The starting design was an antibody Fv that sat on nuclear transport factor 2 from Rhizoctonia solani mainly through its heavy chain. All structures and binding effects described here came from computer prediction, and none was measured in a laboratory.

Target sequence: MASPTPAQITDQLATFYYASLSGDRSQLANIYKDGSTLSWEGAQFQGPPAILEKIKAFPEGVQFKVTTKDFQICGDKMLVLVTGQLITDPNAQPLHFSQSFVLAGDGVGGFYVANDIFRLNYG

Starting design: VH: EVQLVESGGNLVQPGGSLRLSCEVSGFKAGIYLMSWVRQAPGQGLEWLSIIWTDGDTDYAESVKDRFTISRPDSKNTLYLQMNSLRAEDTGTYFCARSFVLRRPRNDVWGQGTTVTVSS VL: DIQMTQSPSSLSASVGDRVTITCQASQDVGKRLNWYQQKPGKAPKLLIYGASNRATGVSSKFSGSGSGTHFTLTISSLQPEDIATYYCQQIYTSPPSFGGGTKVEIK

Backbone model:
């Protein structure tokens, strides 16, 4: 298929995002635009430079494992919810997280992350 | 230094088999869209196959059931298994990368490997 | 399948000339059209995506336009390094077919 389905877009996002977080985080600049926002544990960041600065500040070696990924179509946008585990030390219990994304059209048949919210789930 | 390098092109008889490799450097192949495109001598480009991040695949009708695209993540290498080769499969075979979240547009290409199918 | 017809199949122009290449789709493909440049003996290179958007690092001498079934690629001032074959590709539906190419030479 020349056009990916919503499920394929969701998989592409989750695969690219969390592999990049666990490896070369600089690649994540390519999924954001100037108006994009990240909320990380309540702190707000806008635009690729500020978002990437926060993402690159995460400790090296942190692994992210996706447990679930879901989507809904909201008009011309997609809401994506990811849940998973964040593993900082192989000898410690994993932390659990939820992350939501709003994907907006880029004007040429693709998507970018317009909004991004990350939360640790303490219980 | 993002790079794709194809190998495995050879002279092969009609009905034979060949496996092409595309070594991927500077990125993980499994997190992008990866494609094969061929070009017969003196002719234009022909799209052959794509593999999506979820492992789903699609093929041109001319090669469906004879060619198999694969991408084992442990090797960071894209493969094209070509079976039941015909004279019209002769050409240069390119692997290409496309970024995610969009319709494919091949923004990185290898230099190609040449396959000749001849009696 | 969507057939992509390029014209002319080849052209020869002088250094500094404005060159226009056309691509016609057998069905409406909206703006789902890419242009590639392939220099002799080299791999293709993405020039234009979405009919009119230049890929990263592509000179502003290249411009694309069109929608639906008629598309153009324009080279504003032809130079020796632009000797190549140019291909359009529709990415509206599978298979994402290429045009037959337009070979551009210096006179």
């Amino acid at each position: 298929m020349a056009s990916p389905t919503p499920a394929q877009i969701t998989d592409q996002l989750a695969t690219f995002y969390y592999a990049s977080l666990s490896g070369d985080r600089s690649q994540l600049a390519n999924i954001y635009k100037d108006g994009s926002t990240l909320s990380w544990e309540g702190a707000q960041f806008q635009g690729p430079p500020a978002i990437l600065e926060k993402i690159k500040a995460f400790p090296e070696g942190v692994q992210f494992k996706v447990t679930t990924k879901d989507f809904q179509i909201c008009g011309d946008k997609m809401l994506v919810l990811v849940t998973g585990q964040l593993i900082t030390d192989p000898n410690a219990q994993p932390l659990h997280f939820s992350q939501s994304f709003v994907l907006a059209g880029d004007g040429v048949g693709g998507f970018y992350v317009a909004n991004d919210i990350f939360r640790l789930n303490y219980g | 230094e993002v790079q794709l390098v194809e190998s495995g092109g050879n002279l092969v008889q009609p009905g034979g088999s060949l496996r092409l490799s595309c070594e991927v450097s500077g990125f993980k192949a499994g997190i992008y869209l990866m494609s094969w495109v061929r070009q017969a001598p003196g002719q234009g480009l022909e799209w052959l196959s794509i593999i999506w991040t979820d492992g789903d695949t699609d093929y041109a009708e001319s090669v469906k059931d004879r060619f198999t695209i694969s991408r084992p993540d442990s090797k960071n290498t894209l493969y094209l298994q070509m079976n039941s080769l015909r004279a019209e499969d002769t050409g240069t075979y390119f692997c290409a990368r496309s970024f995610v979240l969009r319709r494919p547009r091949n923004d990185v290409w290898g230099q190609g490997t040449t396959v000749t199918v001849s009696s | 399948d969507i057939q992509m017809t390029q014209s002319p199949s080849s052209l020869s122009a002088s250094v500094g000339d404005r060159v226009t290449i056309t691509c016609q789709a057998s069905q409406d493909v909206g703006k789902r059209l890419n242009w590639y440049q392939q220099k002799p003996g080299k791999a293709p290179k993405l020039l234009i995506y979405g009919a009119s958007n230049r890929a990263t690092g592509v000179s502003s001498k290249f411009s694309g336009s069109g929608s639906g079934t008629h598309f153009t690629l324009t080279i504003s001032s032809l130079q020796p390094e632009d000797i190549a074959t140019y291909y359009c590709q529709q990415i509206y539906t599978s298979p994402p077919s290429f045009g037959g190419g337009t070979k551009v030479e210096i006179k």

Numbering runs sequentially along each chain. H: and L: mark the binder's heavy and light chains, and unprefixed residues are the target's.

In CDR-H3, H:Leu101 lay among Gln12, Leu13, Ile31 and Phe111, while H:Phe99 covered Phe16, Asn30 and Ile31. CDR-H1 rested on the helix carrying Thr15, Phe16 and Ala19, and CDR-H2 reached Asp11 and the N-terminus. The light chain contributed little, with L:Tyr49 against Val108 and L:Ser94 against Met1.

Carrying L:S94D, the binder was predicted to bind better than the starting design. The CDR-L3 serine had only leaned on Met1. Aspartate kept that contact and added hydrogen bonds to the backbone of Met1 and Ala2, probably because a carboxylate is a good partner for exposed backbone NH groups. This variant became the running best.

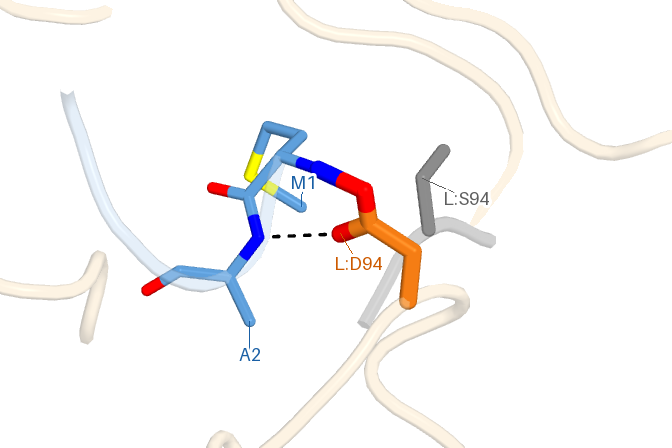
L:S94D beside target Met1 and Ala2, with the old side chain in gray, the new one in orange and target residues in blue. Throughout, dashed lines are the polar contacts of just the one model drawn; the description keeps to bonds found in a majority of the models.

With H:I31V/D54E/L101R/R103P in place, the running best was expected to be much the better binder. The variant could not be placed reliably on the target. Arginine brought a charge to the largely nonpolar site of H:Leu101, and proline removed the backbone NH at H:103, whose main chain had bonded to Gly109. Either could have been costly.

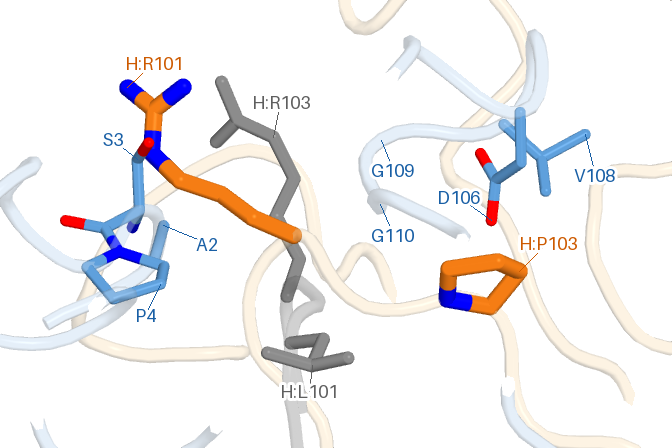
H:L101R/R103P laid onto the earlier pose, near target Ala2, Ser3, Pro4 and Gly109.

The predicted verdict on H:I50L/L101K with L:Y49S/P96F was greatly worsened binding. Again no dependable pose emerged. H:Ile50 and L:Pro96 had made no lasting contact, so the likelier causes were a lysine facing Leu13, Ile31 and Phe111 and the loss of the tyrosine ring against Val108.

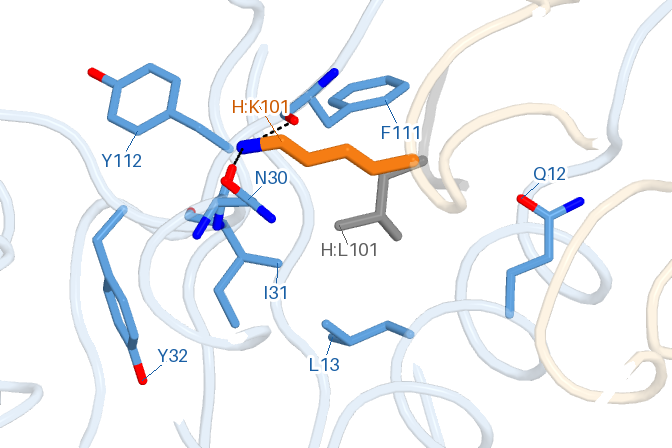
H:L101K with target Gln12, Leu13, Ile31 and Phe111.

Carrying H:F99V with L:R32D/Y92N/D94L, the binder was modelled as binding far worse than the running best. Valine lost the phenylalanine's contacts with Phe16, Asn30 and Ile31, presumably for lack of reach. Leucine at L:94 lay against Met1 and Ala2, but its side chain could not hydrogen-bond to them. The other mutated positions had only grazed the target.

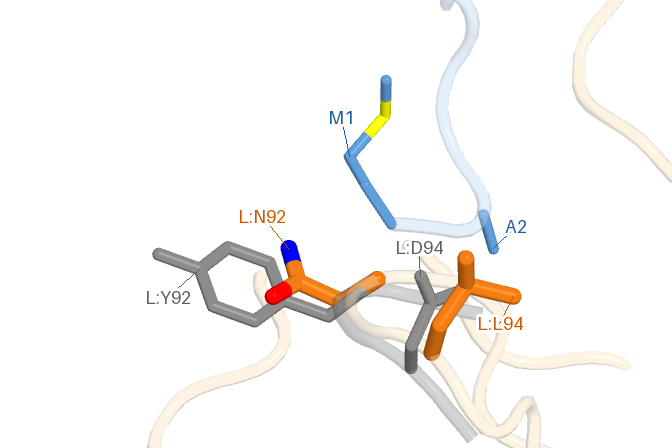
L:D94L/Y92N near target Met1 and Ala2, with the old binder laid onto the new pose.

Once H:I50V/F99I and L:Y92R/P96G went in, the running best was predicted to remain far ahead. The pose shifted. Isoleucine at H:99 met Gln12 and Phe16 but left Asn30 and Ile31, and H:Trp52 and H:Asp58 came away from Met1. New hydrogen bonds from the H:Val100 backbone evidently did not compensate.

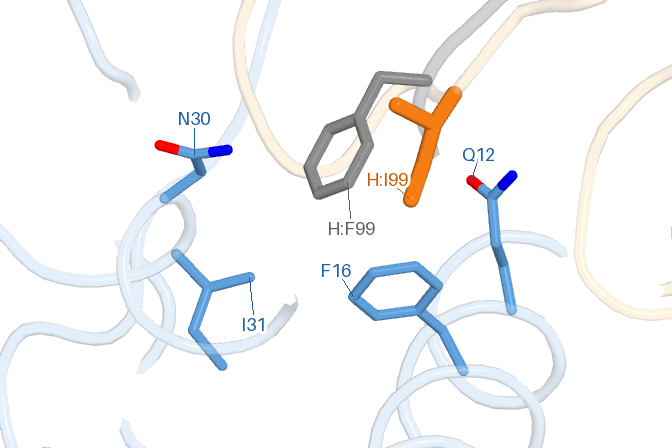
H:F99I among target Gln12, Phe16, Asn30 and Ile31.

For H:D58N/R103F with L:R32S/D94S, the computed verdict was worsened binding. Phenylalanine at H:103 kept the arginine's backbone bond to Gly109 and spread onto Ala2 and Pro4. However, the restored L:Ser94 lost the bond to Ala2, and H:Asn58 hardly reached Met1. Since the serine undid the earlier gain, it was a reasonable suspect.

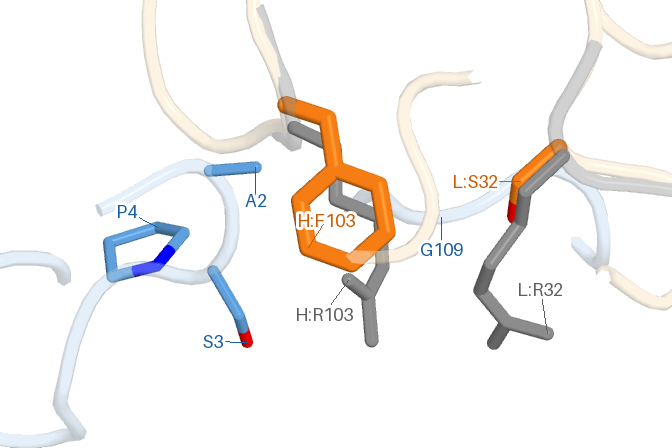
H:R103F and L:R32S near target Ala2, Ser3, Pro4 and Gly109.

Carrying H:D54E/D58G/L101P with L:Y49V, the binder was expected to fall far short of the running best. No trustworthy pose was found. The H:Leu101 main chain had bonded to Gln12 and Phe111, a role poorly suited to proline, which is rigid and lacks an NH. The side chains resting on Met1 and Val108 had also been cut back.

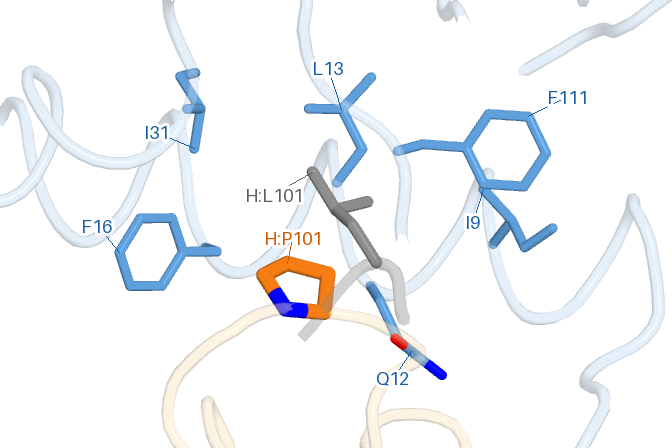
H:L101P with target Gln12, Leu13, Ile31 and Phe111.

With H:Y32L/T53Q/F99V/R103N introduced, the running best was predicted to bind much more strongly than the variant. The complex was too uncertain to interpret. The mutations removed both aromatic rings lying on Phe16, along with the hydroxyls of H:Tyr32 and H:Thr53, which had bonded to Gln27 and Asp11.

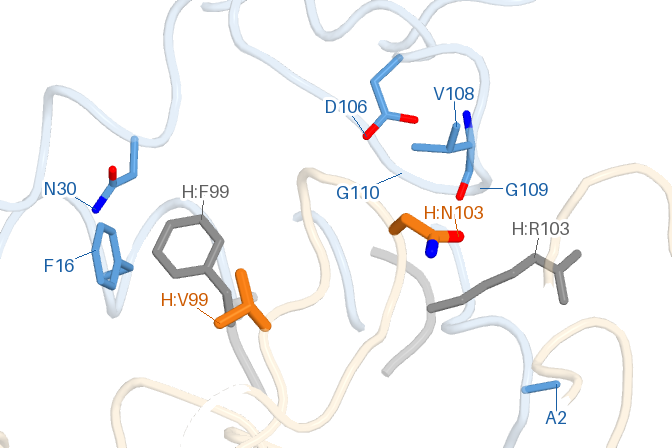
H:R103N/F99V laid onto the earlier pose, near target Phe16, Asn30 and Gly109.

The modelled verdict on H:I50Y/F99H/V100N with L:D94L was sharply worsened binding. This variant also lacked a credible pose. Histidine and asparagine put polar groups where phenylalanine and valine had covered Phe16, probably a poor trade on a nonpolar surface, and the L:94 carboxylate was gone again.

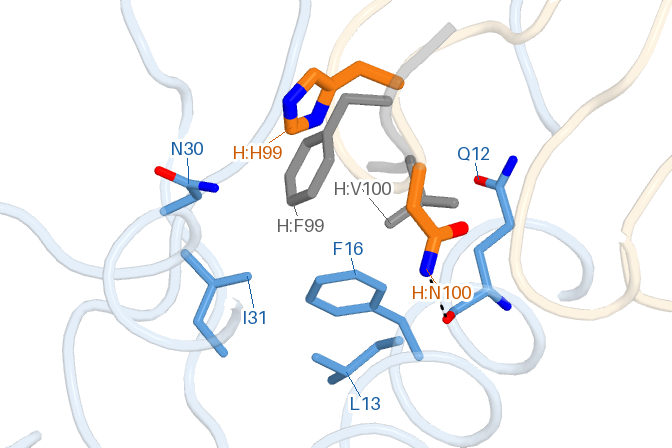
H:V100N/F99H near target Gln12, Phe16, Asn30 and Ile31.

Carrying H:R102N/R103F with L:R32Y/I91Y, the binder was predicted to bind better than the running best. L:Arg32 and L:Ile91 had scarcely met the target, whereas both tyrosines settled against Val108, and L:Tyr91 hydrogen-bonded to its backbone. H:Asn102 replaced an arginine that had brushed many residues without holding any, and H:Phe103 moved from Ser3 and Gly109 to Met1. H:Arg105 also gained a salt bridge to Asp106. Firmer contact with this target loop plausibly helped, though no mutation could be credited alone. All four were carried forward.

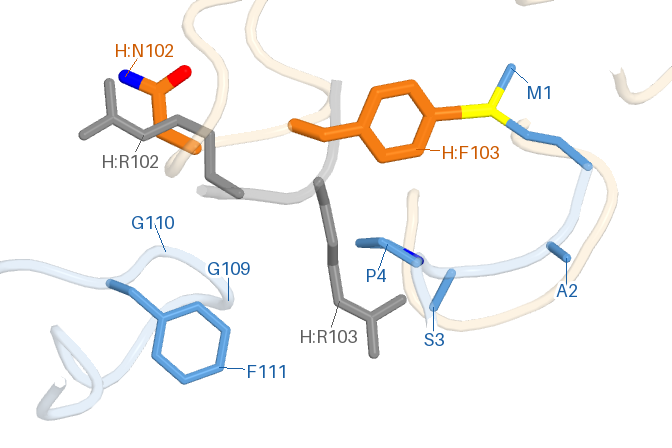
H:R103F/R102N near target Met1, Ser3, Gly109 and Gly110.

After H:L33Y/F99I/F103V and L:D94L, the running best was still expected to be the better binder. H:Tyr33 added a hydrogen bond to Gln12 and contact with Pro4, and H:Val103 traded Met1 for Ala2, Ser3 and Gly109. Those gains seemed outweighed by H:Ile99 losing steady contact with the target and L:Leu94 giving up the N-terminal hydrogen bonds.

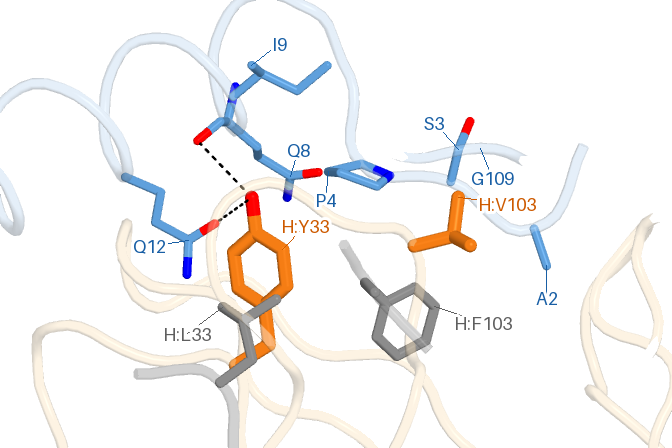
H:F103V/L33Y near target Ala2, Ser3, Pro4, Gln12 and Gly109.

For H:I31K/L33F/L101K with L:P95E, the predicted verdict was much worsened binding. No pose could be trusted. Lysines replaced H:Ile31, which had rested on Thr15, Phe16 and Ala19, and H:Leu101, which had lain against target Ile31 and Phe111. Burying charge on either patch was likely unfavorable.

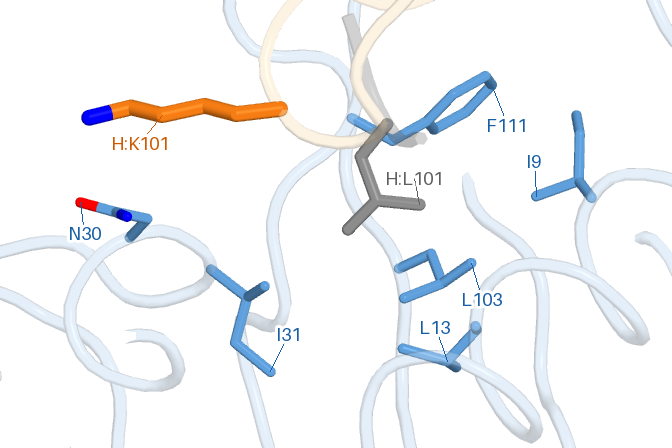
H:L101K with target Leu13, Ile31, Leu103 and Phe111.

Carrying H:D54Y/F103L with L:Y32W/Y91L, the binder was computed to bind far worse than the running best. Its placement was unresolved, which left the cause open. L:Leu91 could not supply the hydroxyl bond to Val108, while the bulkier L:Trp32 and H:Tyr54 may have crowded Val108 and Asp11, respectively.

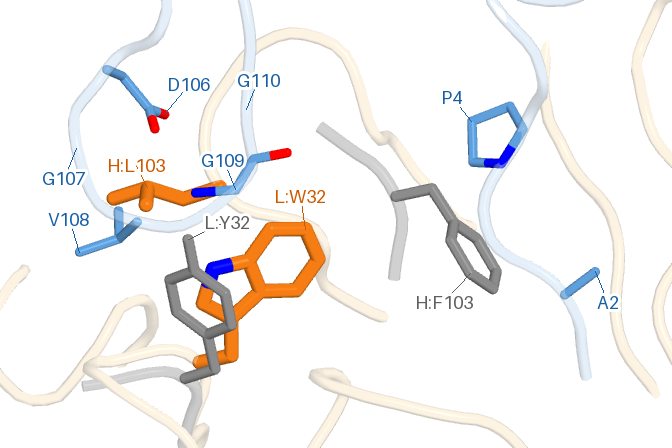
L:Y32W and H:F103L laid onto the earlier pose, near target Pro4, Val108 and Gly109.

With H:G30T/F99Y/F103R and L:Y32L in place, the running best was predicted to keep its lead. H:Tyr99 held Asn30 but lost Phe16 and Ile31. H:Arg103 left Met1 and recovered hydrogen bonds to Ser3 and Gly109, and L:Leu32 still covered Val108. With losses and gains so mixed, the contacts did not settle the cause.

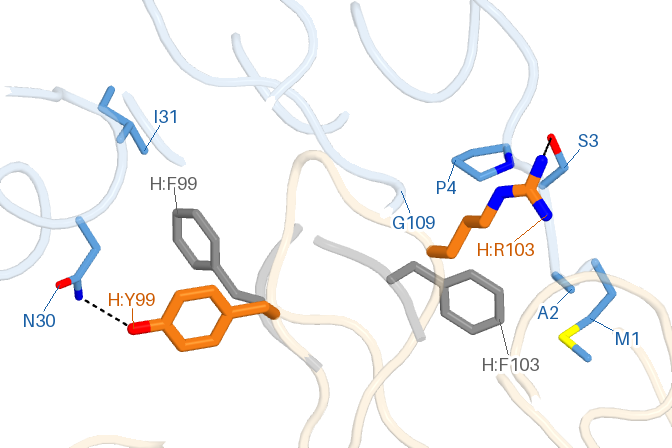
H:F103R/F99Y near target Met1, Ser3, Asn30, Ile31 and Gly109.

The computed verdict on H:G30S/W52Y/P104G with L:P96S was improved binding. Tyrosine at H:52 kept the tryptophan's contacts with Pro4 and Gln8 and added a hydrogen bond to the Ala2 backbone. Nearby, H:Asp58 bonded to Ala2 and H:Asp56 to Gln8. The other new residues hardly touched the target, although replacing two prolines may have let the loops adjust. The richer CDR-H2 network may have offset H:Phe99 leaving Phe16 and Ile31 and H:Tyr32 losing its bond to Gln27. This became the running best.

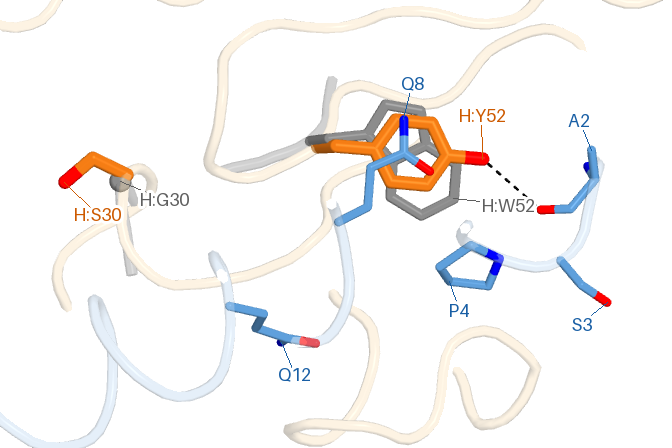
H:W52Y/G30S near target Ala2, Pro4, Gln8 and Gln12.

Carrying H:N102Q with L:G50L/T93L/S96V, the binder was predicted to bind far worse than the running best. Locally the changes looked useful: H:Gln102 bonded to Asp106, L:Leu50 met Val108 and L:Val96 met Met1. But H:Phe103 left Met1, Ser3 and Gly109 for Ile9, suggesting that the added bulk had displaced part of CDR-H3.

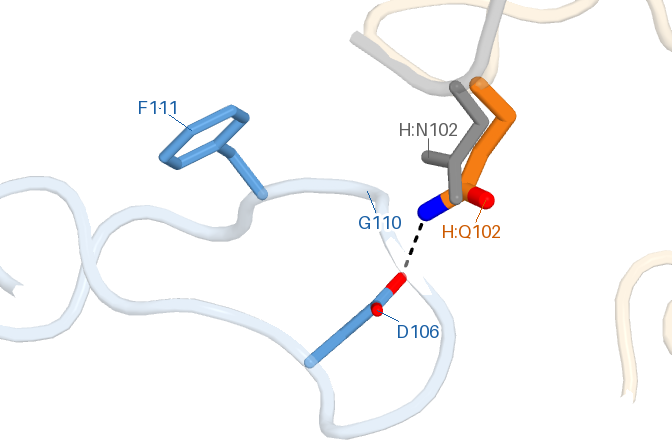
H:N102Q with target Asp106, Gly110 and Phe111.

With H:N102D alone, the running best was expected to be roughly matched. Aspartate, similar in shape to asparagine, kept the contact with Gly110. It sat near the like-charged Asp106, and H:Phe103 lost touch with Gly109, but neither change had a clear cost. The asparagine was retained.

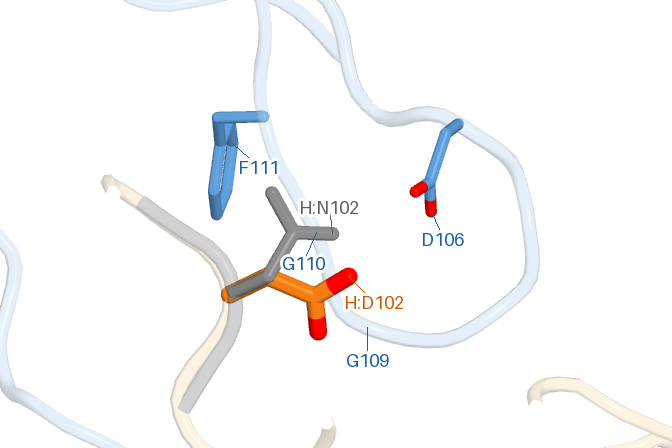
H:N102D with target Asp106, Gly109, Gly110 and Phe111.

The best design overall carried H:G30S/W52Y/R102N/R103F/P104G and L:R32Y/I91Y/S94D/P96S. It was predicted to bind far better than the starting design, and its interface was modelled with confidence.

Final design: VH: EVQLVESGGNLVQPGGSLRLSCEVSGFKASIYLMSWVRQAPGQGLEWLSIIYTDGDTDYAESVKDRFTISRPDSKNTLYLQMNSLRAEDTGTYFCARSFVLNFGRNDVWGQGTTVTVSS VL: DIQMTQSPSSLSASVGDRVTITCQASQDVGKYLNWYQQKPGKAPKLLIYGASNRATGVSSKFSGSGSGTHFTLTISSLQPEDIATYYCQQYYTDPSSFGGGTKVEIK

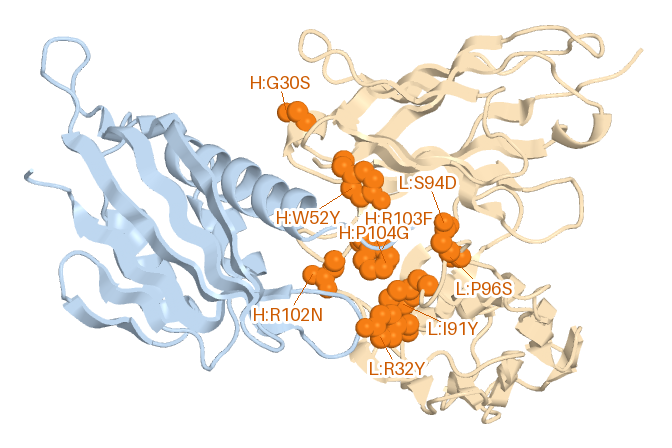
The final complex, with the target in pale blue, the binder in pale orange and side chains that differ from the start as orange spheres.

The predictions favored a nonpolar center on this target. H:Leu101 lay against Leu13, Ile31 and Phe111 with its backbone bonded to Gln12 and Phe111, while H:Ile31, H:Tyr32 and H:Val100 covered Phe16. Every variant that put a charge or proline at H:101, or replaced H:Phe99, was predicted to bind worse. Those mutations always came with others, however, and H:Phe99 ended up contacting only Asn30.

Around that center, the predictions favored side chains that could both pack and bond to exposed backbone: aspartate at L:94 and tyrosine at H:52 for the N-terminus, and tyrosine at L:91 for Val108. Only the aspartate's benefit was shown in isolation. The best design also had L:Tyr32 on Val108, H:Phe103 spanning the N-terminus and Gly109, and small polar CDR-H2 residues facing Gln8 and Asp11, while H:102 accepted asparagine or aspartate. The changes to avoid, on these predictions, were polar or charged groups on the nonpolar patches, loss of the L:94 carboxylate, and extra bulk that gained local contacts while CDR-H3 lost its own.